The target was a transthyretin/hydroxyisourate hydrolase domain-containing protein from Pseudomonadota, possibly a single domain of a longer chain. The site lay across several β-strands, their neighboring loops and a short stretch of helix. The binder was a nanobody (VHH) of 118 residues.

Target sequence: MKSISSHVLDGVRGSDAIGLRVSAYRLAATGEKSKIVEVQTDRSGRLTIEVDPCDDDSETRYEFVFHSREYFAEHALDGLKSPIHETVIRLDLSEVETCCHVPIIMSPHTYSTWWSSSDR

Starting nanobody: EVQLQASGGGLVQPGGSLRLSCAASGITVSSYKMSWYRQAPGKQREVVATISRDGKPLYQDSVEGRFTISRDMAKNTVYLQMNSLKPEDTAVYFCNALRVDEIDYDYWGQGTQVTVSS

The two are predicted to dock like this:
């Protein structure tokens, strides 16, 4: 199992993005997309998703869809009708042994993301 | 003290229906984003349906059209009407209350088992 975590920040309010829906998918080399799980960020704006790499090959990718417009609409922060409907992060986990942390700060018109490995 | 009492689970045949209830005390359901989660054996817990504070429902794609989330303000209760049930819907179902405009608290109910089998 590999653990993918995130911490989502609301770039408009300067706070954790609480209750943001995130969908996780496995992309096969054929282009076939299969859903792993759907979660919401917790009271601290955090999530963790476990993926099973047992059948992965060198072309397997993972896609994480952050439903950002839905989130901002729920908070009445979608006023500029940004064409950014959702934020998608596609990862190659072949070099990740156990953990990958992918935080994101988002607003209706922009986002920033990065990664790190987790250690104790 | 906040309590979310989930009930209504059971054994049902494929194509059948169940209605889950989440009775809340210590909070007002309209002040929270209310959600139903489920956890199937060997799987991580996933969100199935949500209802926002202003009453807008959202559904996971796999249940849209079959499941309906609703709330009864007089009973302070959230429901999940589950129709056209499939074996894939077999899971423990949990209700959750999330305070989306304030820091610090979400609340969880105990689970209710739903089993869909012939």
């Amino acid at each position: 199992m590999k653990s993918i975590s995130s911490h989502v920040l609301d770039g408009v309010r300067g706070s954790d993005a609480i209750g943001l829906r995130v969908s996780a998918y496995r992309l096969a080399a054929t282009g076939e997309k299969s859903k792993i799980v759907e979660v919401q960020t917790d009271r601290s704006g955090r999530l963790t998703i476990e993926v099973d790499p047992c059948d992965d090959d060198s072309e397997t990718r993972y896609e994480f869809v952050f439903h950002s417009r839905e989130y901002f609409a729920e908070h009445a922060l979608d006023g500029l009708k940004s064409p950014i409907h959702e934020t998608v992060i596609r990862l190659d986990l072949s070099e990740v042994e156990t953990c990958c942390h992918v935080p994101i700060i988002m607003s209706p018109h922009t986002y920033s993301t990065w990664w790190s490995s987790s250690d104790r | 003290e906040v309590q979310l009492q989930a009930s209504g689970g059971g054994l049902v045949q494929p194509g059948g229906s169940l209605r889950l209830s989440c009775a809340a005390s210590g909070i007002t359901v309209s002040s929270y984003k209310m959600s139903w989660y489920r956890q199937a054996p060997g799987k991580q817990r996933e969100v199935v349906a949500t209802i926002s504070r202003d009453g807008k429902p959202l559904y996971q794609d796999s249940v849209e059209g079959r499941f309906t989330i609703s709330r009864d303000m007089a009973k302070n209760t959230v429901y999940l009407q589950m129709n056209s049930l499939k074996p894939e819907d077999t899971a423990v179902y949990f209700c959750n209350a999330l305070r989306v405009d304030e820091i610090d608290y979400d609340y969880w109910g105990q689970g209710t088992q739903v089993t869909v089998s012939s």

Residues are numbered sequentially along each chain, without an antibody numbering scheme. Every structure, and every gain, loss or tie described here, was computed rather than measured. Each trial made one or more swaps in the parent, meaning the best design up to that point.

## Trial 1: I103S

The binder's Ile103, in CDR3, had no steady contact with the target. The short version for I103S: binding was predicted to be much better, and the variant became the parent. Ser103 only grazed the target's Ile18 and Arg43, too little to explain the gain. A small polar residue may have suited this loop position better than a hydrophobic one with nothing to pack against.

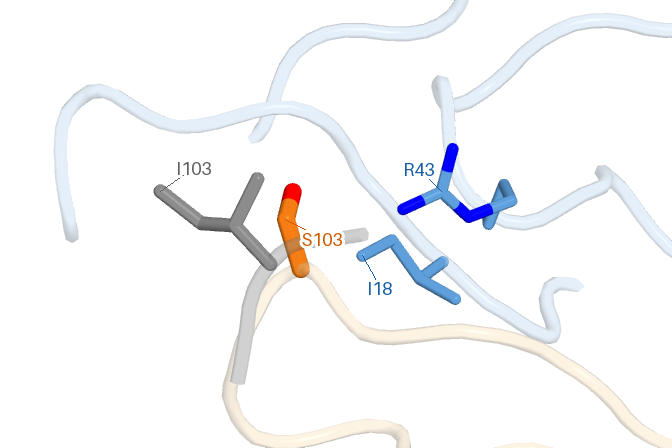
I103S beside target Ile18 and Arg43, with the old side chain in gray, the new one in orange and target residues in blue. Dashes in these pictures mark polar contacts in a single prediction; the text follows the consensus of the predictions, so the two can differ.

## Trial 2: E102G

Next door in CDR3, the binder's Glu102 brushed the target's Ile18. The E102G variant lost predicted affinity and was dropped. Gly102 kept the same faint contact, so the cost may instead have come from glycine making the loop more flexible.

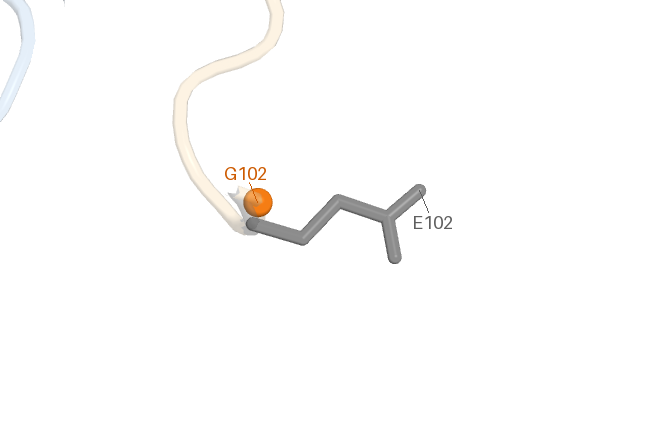
E102G, with no target residue near enough to be drawn.

## Trial 3: K33R

The binder's Lys33, in CDR1, hydrogen-bonded to the target's Gln40 and Gly19 backbone and formed a salt bridge with its Glu74. Once K33R was introduced, the modelled interaction weakened, so lysine stayed. Arg33 kept those bonds and also rested against Gly19, but the binder's Gln60 lost its packing on the target's Glu38. The larger guanidinium group may have nudged the nanobody out of its best fit.

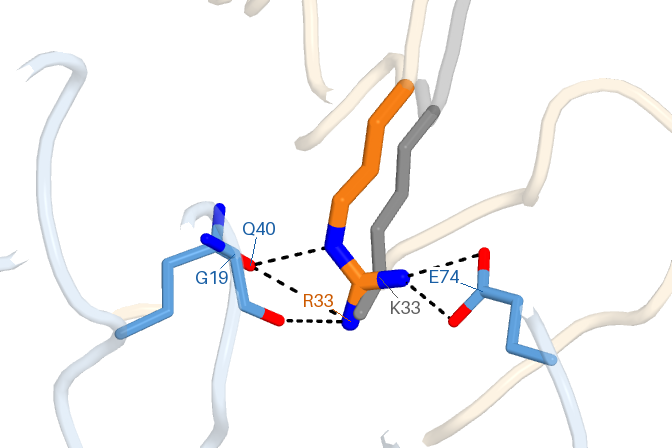
K33R with target Gly19, Gln40 and Glu74.

## Trial 4: D104Y

The binder's Asp104, in CDR3, hydrogen-bonded through its backbone to the target's Arg43. Relative to the parent, D104Y was predicted to strongly disfavor complex formation, and it was discarded. The variant could not be placed reliably on the target. Since the original bond used the backbone, the bulky ring may have disturbed the loop that presented it.

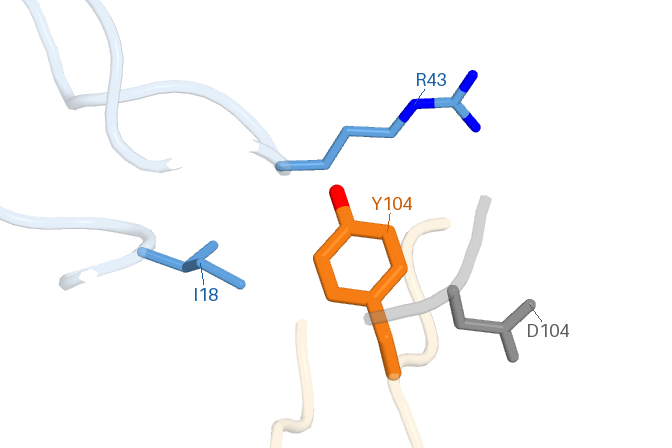
D104Y with target Ile18 and Arg43.

## Trial 5: S103N

The binder's Ser103 lightly touched the target's Ile18 and Arg43. The S103N variant was predicted to associate about as readily as the parent, which was retained. Asn103 additionally grazed the target's Asp16, while the binder's Gln60 stopped packing on the target's Glu38. Asparagine, also small and polar, seemed an adequate stand-in for serine.

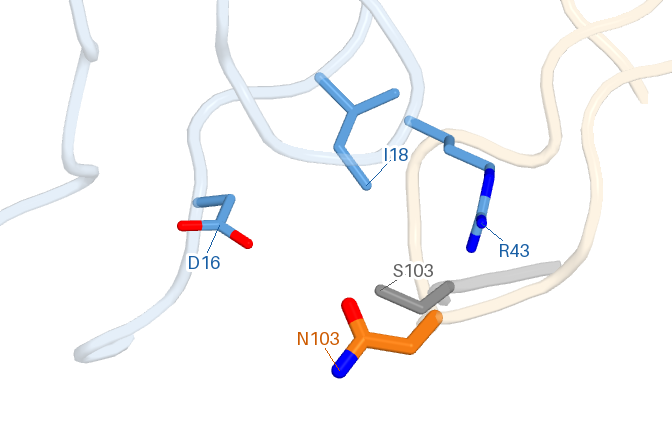
S103N with target Asp16, Ile18 and Arg43.

## Trial 6: R53N, K56L, V100L and D101Q

In the binder's CDR2, Arg53 and Lys56 had no lasting target contact. In CDR3, Val100 packed against the target's Ile18 and His75, and Asp101 skimmed its Arg13. In short, the four swaps together were predicted to improve binding, and all were carried forward.

Asn53 and Leu56 still made no steady contact, Leu100 packed on the same partners as valine, and Gln101 grazed the target's Ile18. Leucine's longer reach may have filled the space by Ile18 and His75 better, but no single swap could be credited.

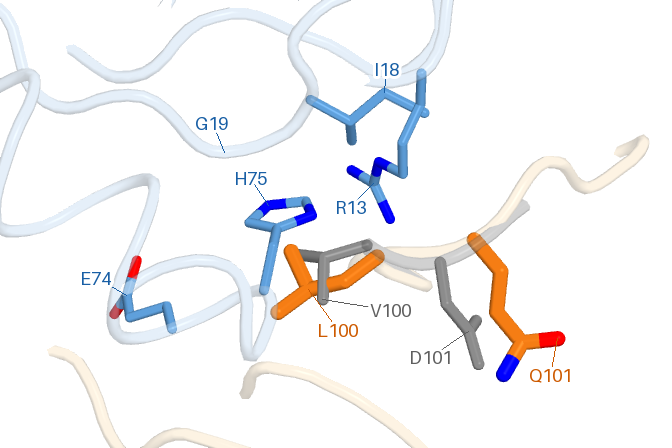
V100L and D101Q with target Arg13, Ile18, Gly19, Glu74 and His75.

## Trial 7: S35V

The binder's Ser35, in CDR1, hydrogen-bonded to the target's Gln40, as did the binder's Lys33 and Tyr37. The S35V variant suffered a large loss of predicted affinity and was not kept. No dependable bound structure emerged. Valine has no hydroxyl, and its branched side chain probably crowded the polar network around Gln40.

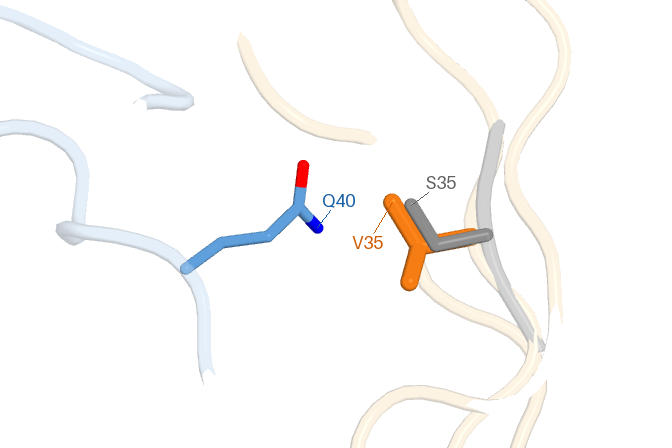
S35V laid onto the parent's pose, with target Gln40.

## Trial 8: S52D, R99M, L100S and S103H

The binder's Ser52, in CDR2, just reached the target's Glu74. In CDR3, Arg99 grazed the target's Ile18, Leu100 packed on Ile18 and His75, and Ser103 grazed Arg43. With all four swaps introduced, the modelled interaction weakened sharply, and the parent stood.

Asp52 put a negative charge close to Glu74. Met99 still brushed Ile18, and Ser100 kept its packing there while hydrogen-bonding to His75. His103 had no steady partner, and the binder's Asp104 lost its backbone bond to Arg43. Charge repulsion and the missing bond were plausible causes, though the swaps could not be separated.

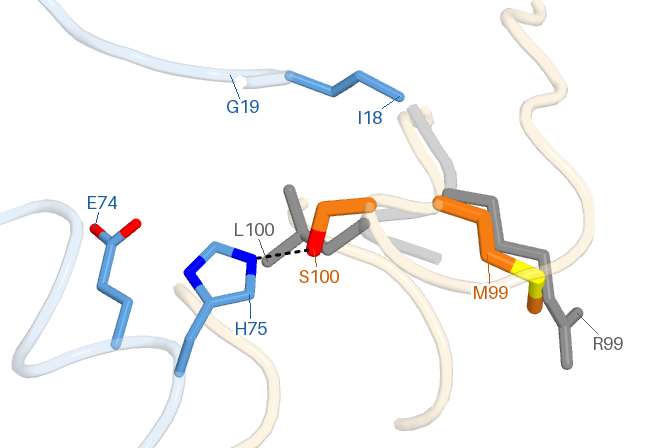
L100S and R99M with target Ile18, Gly19, Glu74 and His75.

## Trial 9: L58A

The binder's Leu58, in CDR2, packed against Glu70 on the target's helix. Compared with the parent, L58A was predicted to favor complex formation, and the variant became the new parent.

Ala58 packed on the target's Arg21 instead, and the binder's Tyr59 gained a backbone hydrogen bond to that arginine. The binder's framework Glu46 formed a salt bridge with the target's Lys35, although the binder's Arg38 also came near that like charge. Trimming the side chain probably let this face of the nanobody settle closer to the target's strands.

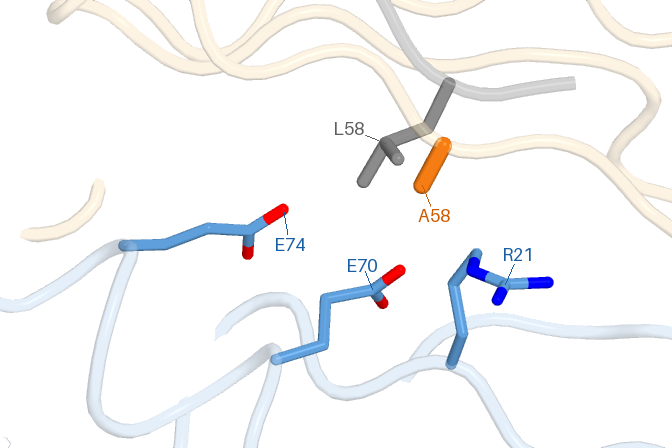
L58A with target Arg21, Glu70 and Glu74.

## Trial 10: Y105P

The binder's Tyr105, in CDR3, made only glancing contact with the target's Arg43. The Y105P variant was expected to associate about as readily as the parent and was not adopted. Pro105 also grazed Arg43. The binder's Ser103 gained a backbone hydrogen bond to that arginine while Leu98 lost its packing on it, changes that may have offset each other.

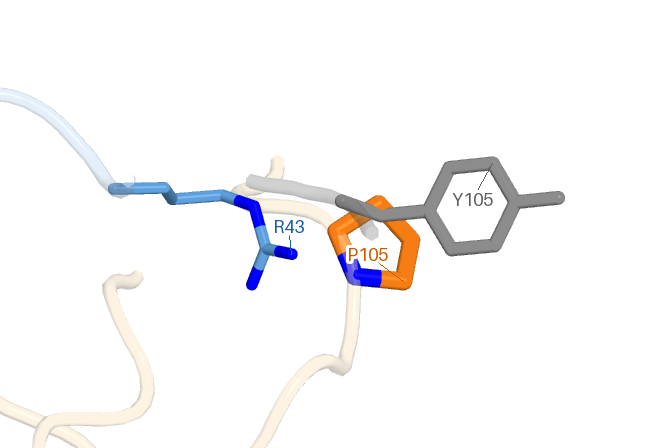
Y105P with target Arg43.

## Trial 11: L56V, A58L, S103P and Y105E

In this parent, the binder's Leu56 packed on the target's Ala73 and Glu74, and Ala58 on its Arg21. The binder's Ser103 and Tyr105 both brushed the target's Arg43. The short version for this set: predicted binding was much worse, so none of it was kept. The model gave no trustworthy pose. Restoring Leu58 reversed a favorable swap and proline may have distorted CDR3, but neither effect was isolated here.

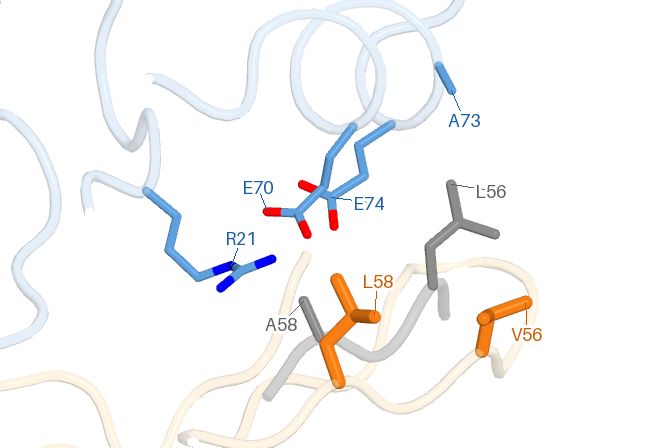
A58L and L56V with target Arg21, Glu70, Ala73 and Glu74.

## Trial 12: S103A

The binder's Ser103 was in faint contact with the target's Arg43. The S103A variant lost predicted affinity, so serine remained. Ala103 touched Arg43 just as lightly, leaving no explanation in the contacts. With asparagine tolerated and isoleucine much poorer, the position appeared to prefer polarity over small size alone.

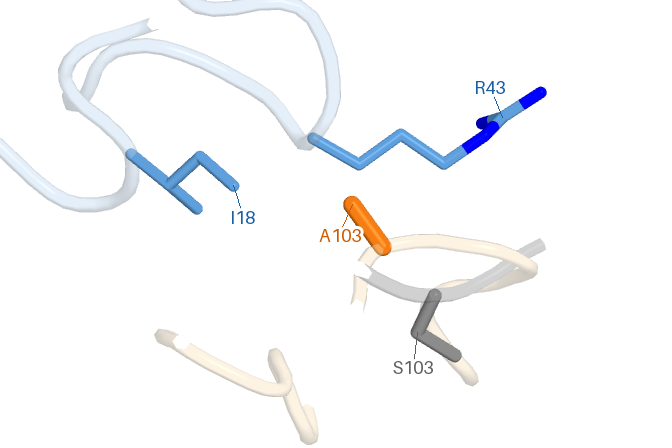
S103A with target Ile18 and Arg43.

## Trial 13: K33S

The binder's Lys33 still hydrogen-bonded to the target's Gly19 and Gln40, and both packed against and formed a salt bridge with its Glu74. Once K33S was introduced, the predicted interaction became far weaker, and the swap was rejected. The variant's placement on the target was uncertain. Serine was presumably too short to link these partners and had no charge for Glu74. Together with the arginine result, this suggested that both lysine's charge and its shape mattered.

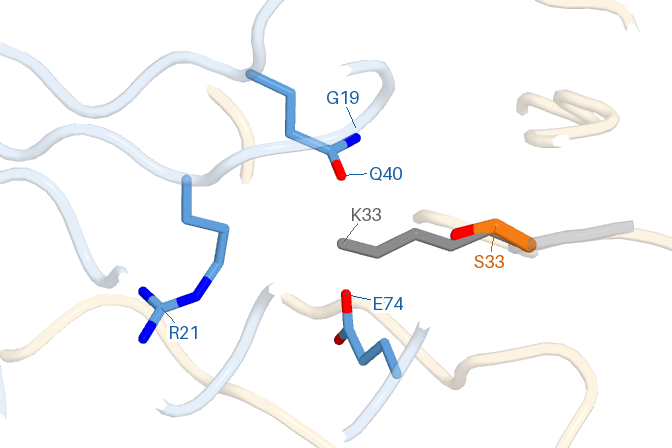
K33S laid onto the parent's pose, with target Gly19, Arg21, Gln40 and Glu74.

## Trial 14: L56M

The binder's Leu56, in CDR2, lay against Ala73 and Glu74 on the target's helix. Relative to the parent, L56M seemed to leave modelled complex formation about unchanged, and leucine was retained. Met56 made no steady target contact, which suggested that the leucine's packing contributed little.

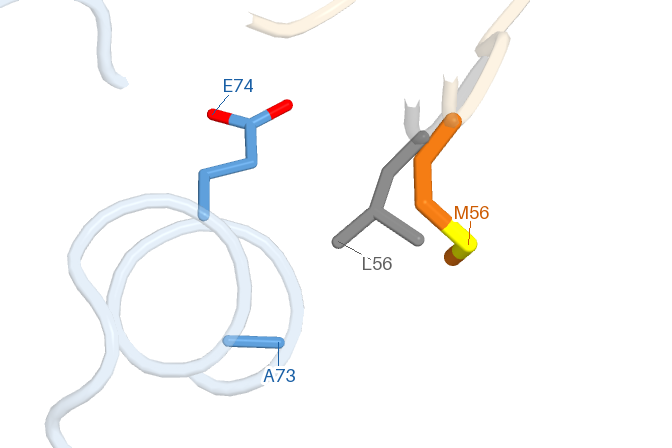
L56M with target Ala73 and Glu74.

## Trial 15: R99I

The binder's Arg99, in CDR3, only skimmed the target's Ile18. The R99I variant was predicted to associate less readily than the parent and was set aside. Ile99 skimmed the same residue, so the contacts did not account for the loss. Arginine may have helped the loop's shape or its exposure to water.

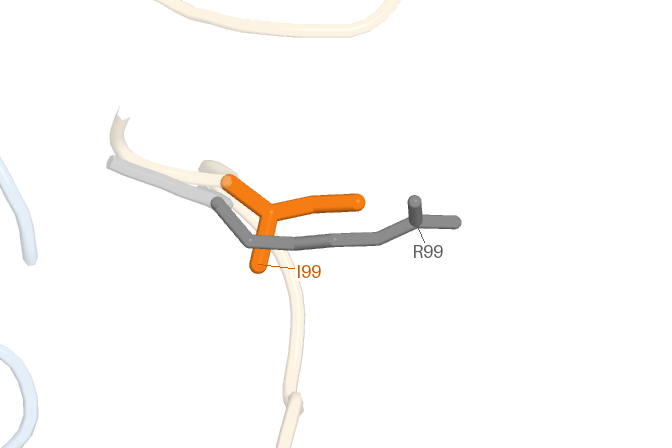
R99I, with no target residue near enough to be drawn.

## Trial 16: D104P

The binder's Asp104 held its backbone hydrogen bond to the target's Arg43. In brief, D104P made no real difference to predicted binding, and the parent was kept. Pro104 preserved the bond, as its carbonyl could still accept one. The acidic side chain therefore seemed dispensable, which pointed to bulk or loop shape as tyrosine's earlier problem.

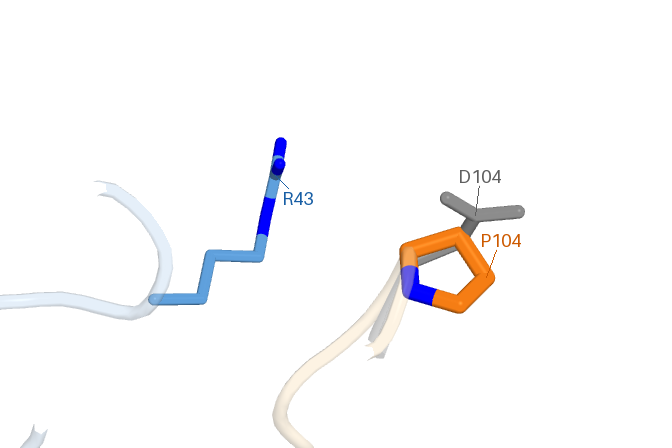
D104P with target Arg43.

## Trial 17: S35P, A58G, S103D and D104N

The binder's Ser35 hydrogen-bonded to the target's Gln40, and Ala58 packed on its Arg21. The binder's Ser103 grazed the target's Arg43, to which Asp104 bonded through its backbone. The variant with all four swaps lost much of its predicted affinity and was discarded. No reliable complex was obtained. Losing the Ser35 hydroxyl was a reasonable suspect, given S35V, but the other swaps may have contributed.

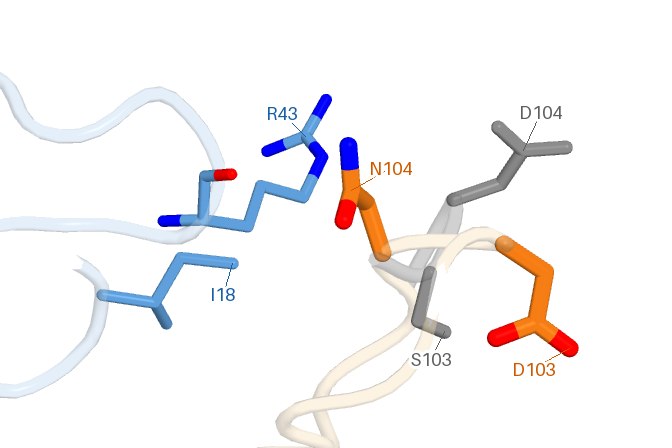
D104N and S103D laid onto the parent's pose, with target Ile18 and Arg43.

## Trial 18: S52N

The binder's Ser52, in CDR2, packed against the target's Glu74. With S52N in place, the computed interaction weakened, so serine stayed. Asn52 packed on the same residue, and the contacts showed no clear cause. The larger side chain may have fitted poorly beside the salt bridge between Glu74 and the binder's Lys33.

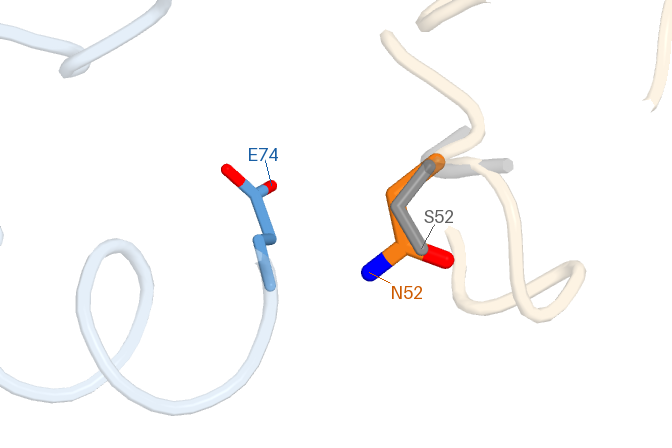
S52N with target Glu74.

## Trial 19: E102Y

The binder's Glu102 sat near the like charge of the target's Asp16. Against the parent, E102Y was predicted to leave complex formation essentially unaffected, and it was not carried forward. Tyr102 removed the charge pairing but found no steady contact. The repulsion was probably minor, and glycine's earlier cost more likely reflected flexibility than the missing charge.

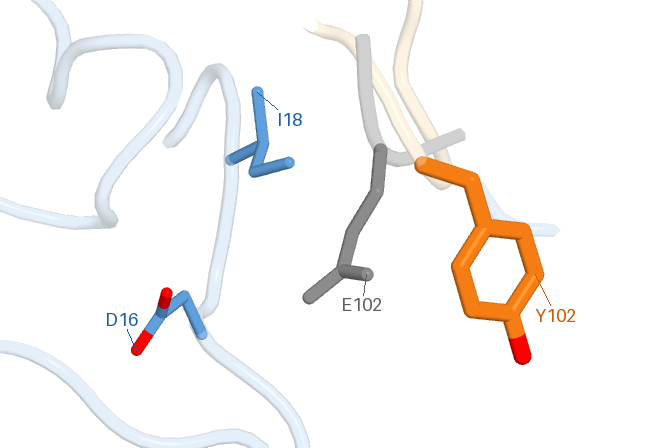
E102Y with target Asp16 and Ile18.

## The best design

The best design came from trial 9 and carried R53N, K56L, L58A, V100L, D101Q and I103S. It was predicted to bind far better than the starting nanobody, with a confidently modelled interface.

Final sequence: EVQLQASGGGLVQPGGSLRLSCAASGITVSSYKMSWYRQAPGKQREVVATISNDGLPAYQDSVEGRFTISRDMAKNTVYLQMNSLKPEDTAVYFCNALRLQESDYDYWGQGTQVTVSS

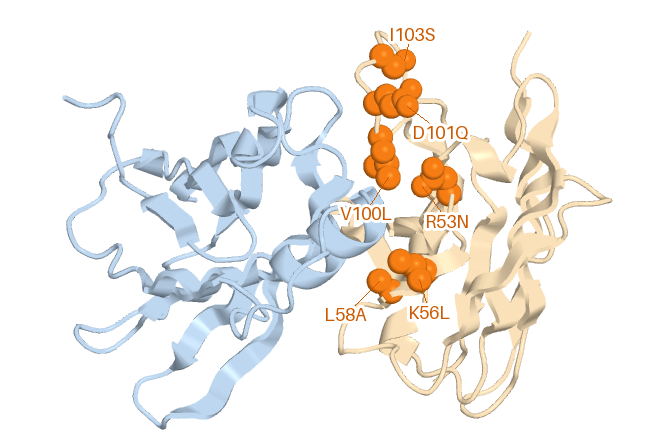
The whole final complex, with the target in pale blue, the binder in pale orange and side chains that differ from the start as orange spheres.

## What the target wanted from a binder

The predictions favored a polar core around the target's Gln40: lysine at binder position 33, also reaching the target's Gly19 and Glu74, and serine at 35. The binder's Tyr37 joined this network, and its Val47 paired backbones with the target's Glu38. The binder's Gln44, Glu46, Gln60 and Asp61 added polar contacts along the strands. None of these framework residues was varied.

In CDR2, the predictions favored small side chains: serine at 52 beside the target's Glu74, and alanine at 58 against its Arg21. In CDR3, the binder's Leu98 and Leu100 covered the target's Ile18, though neither was tested alone. The loop did best with arginine at 99, a small polar residue at 103, and a backbone at 104 able to bond to the target's Arg43. Methionine at 56, tyrosine at 102 and proline at 104 or 105 were each tolerated.

The predictions argued against arginine or serine at binder position 33, valine at 35, larger residues at 52 or 58, isoleucine at 99, glycine at 102, nonpolar residues at 103 and tyrosine at 104.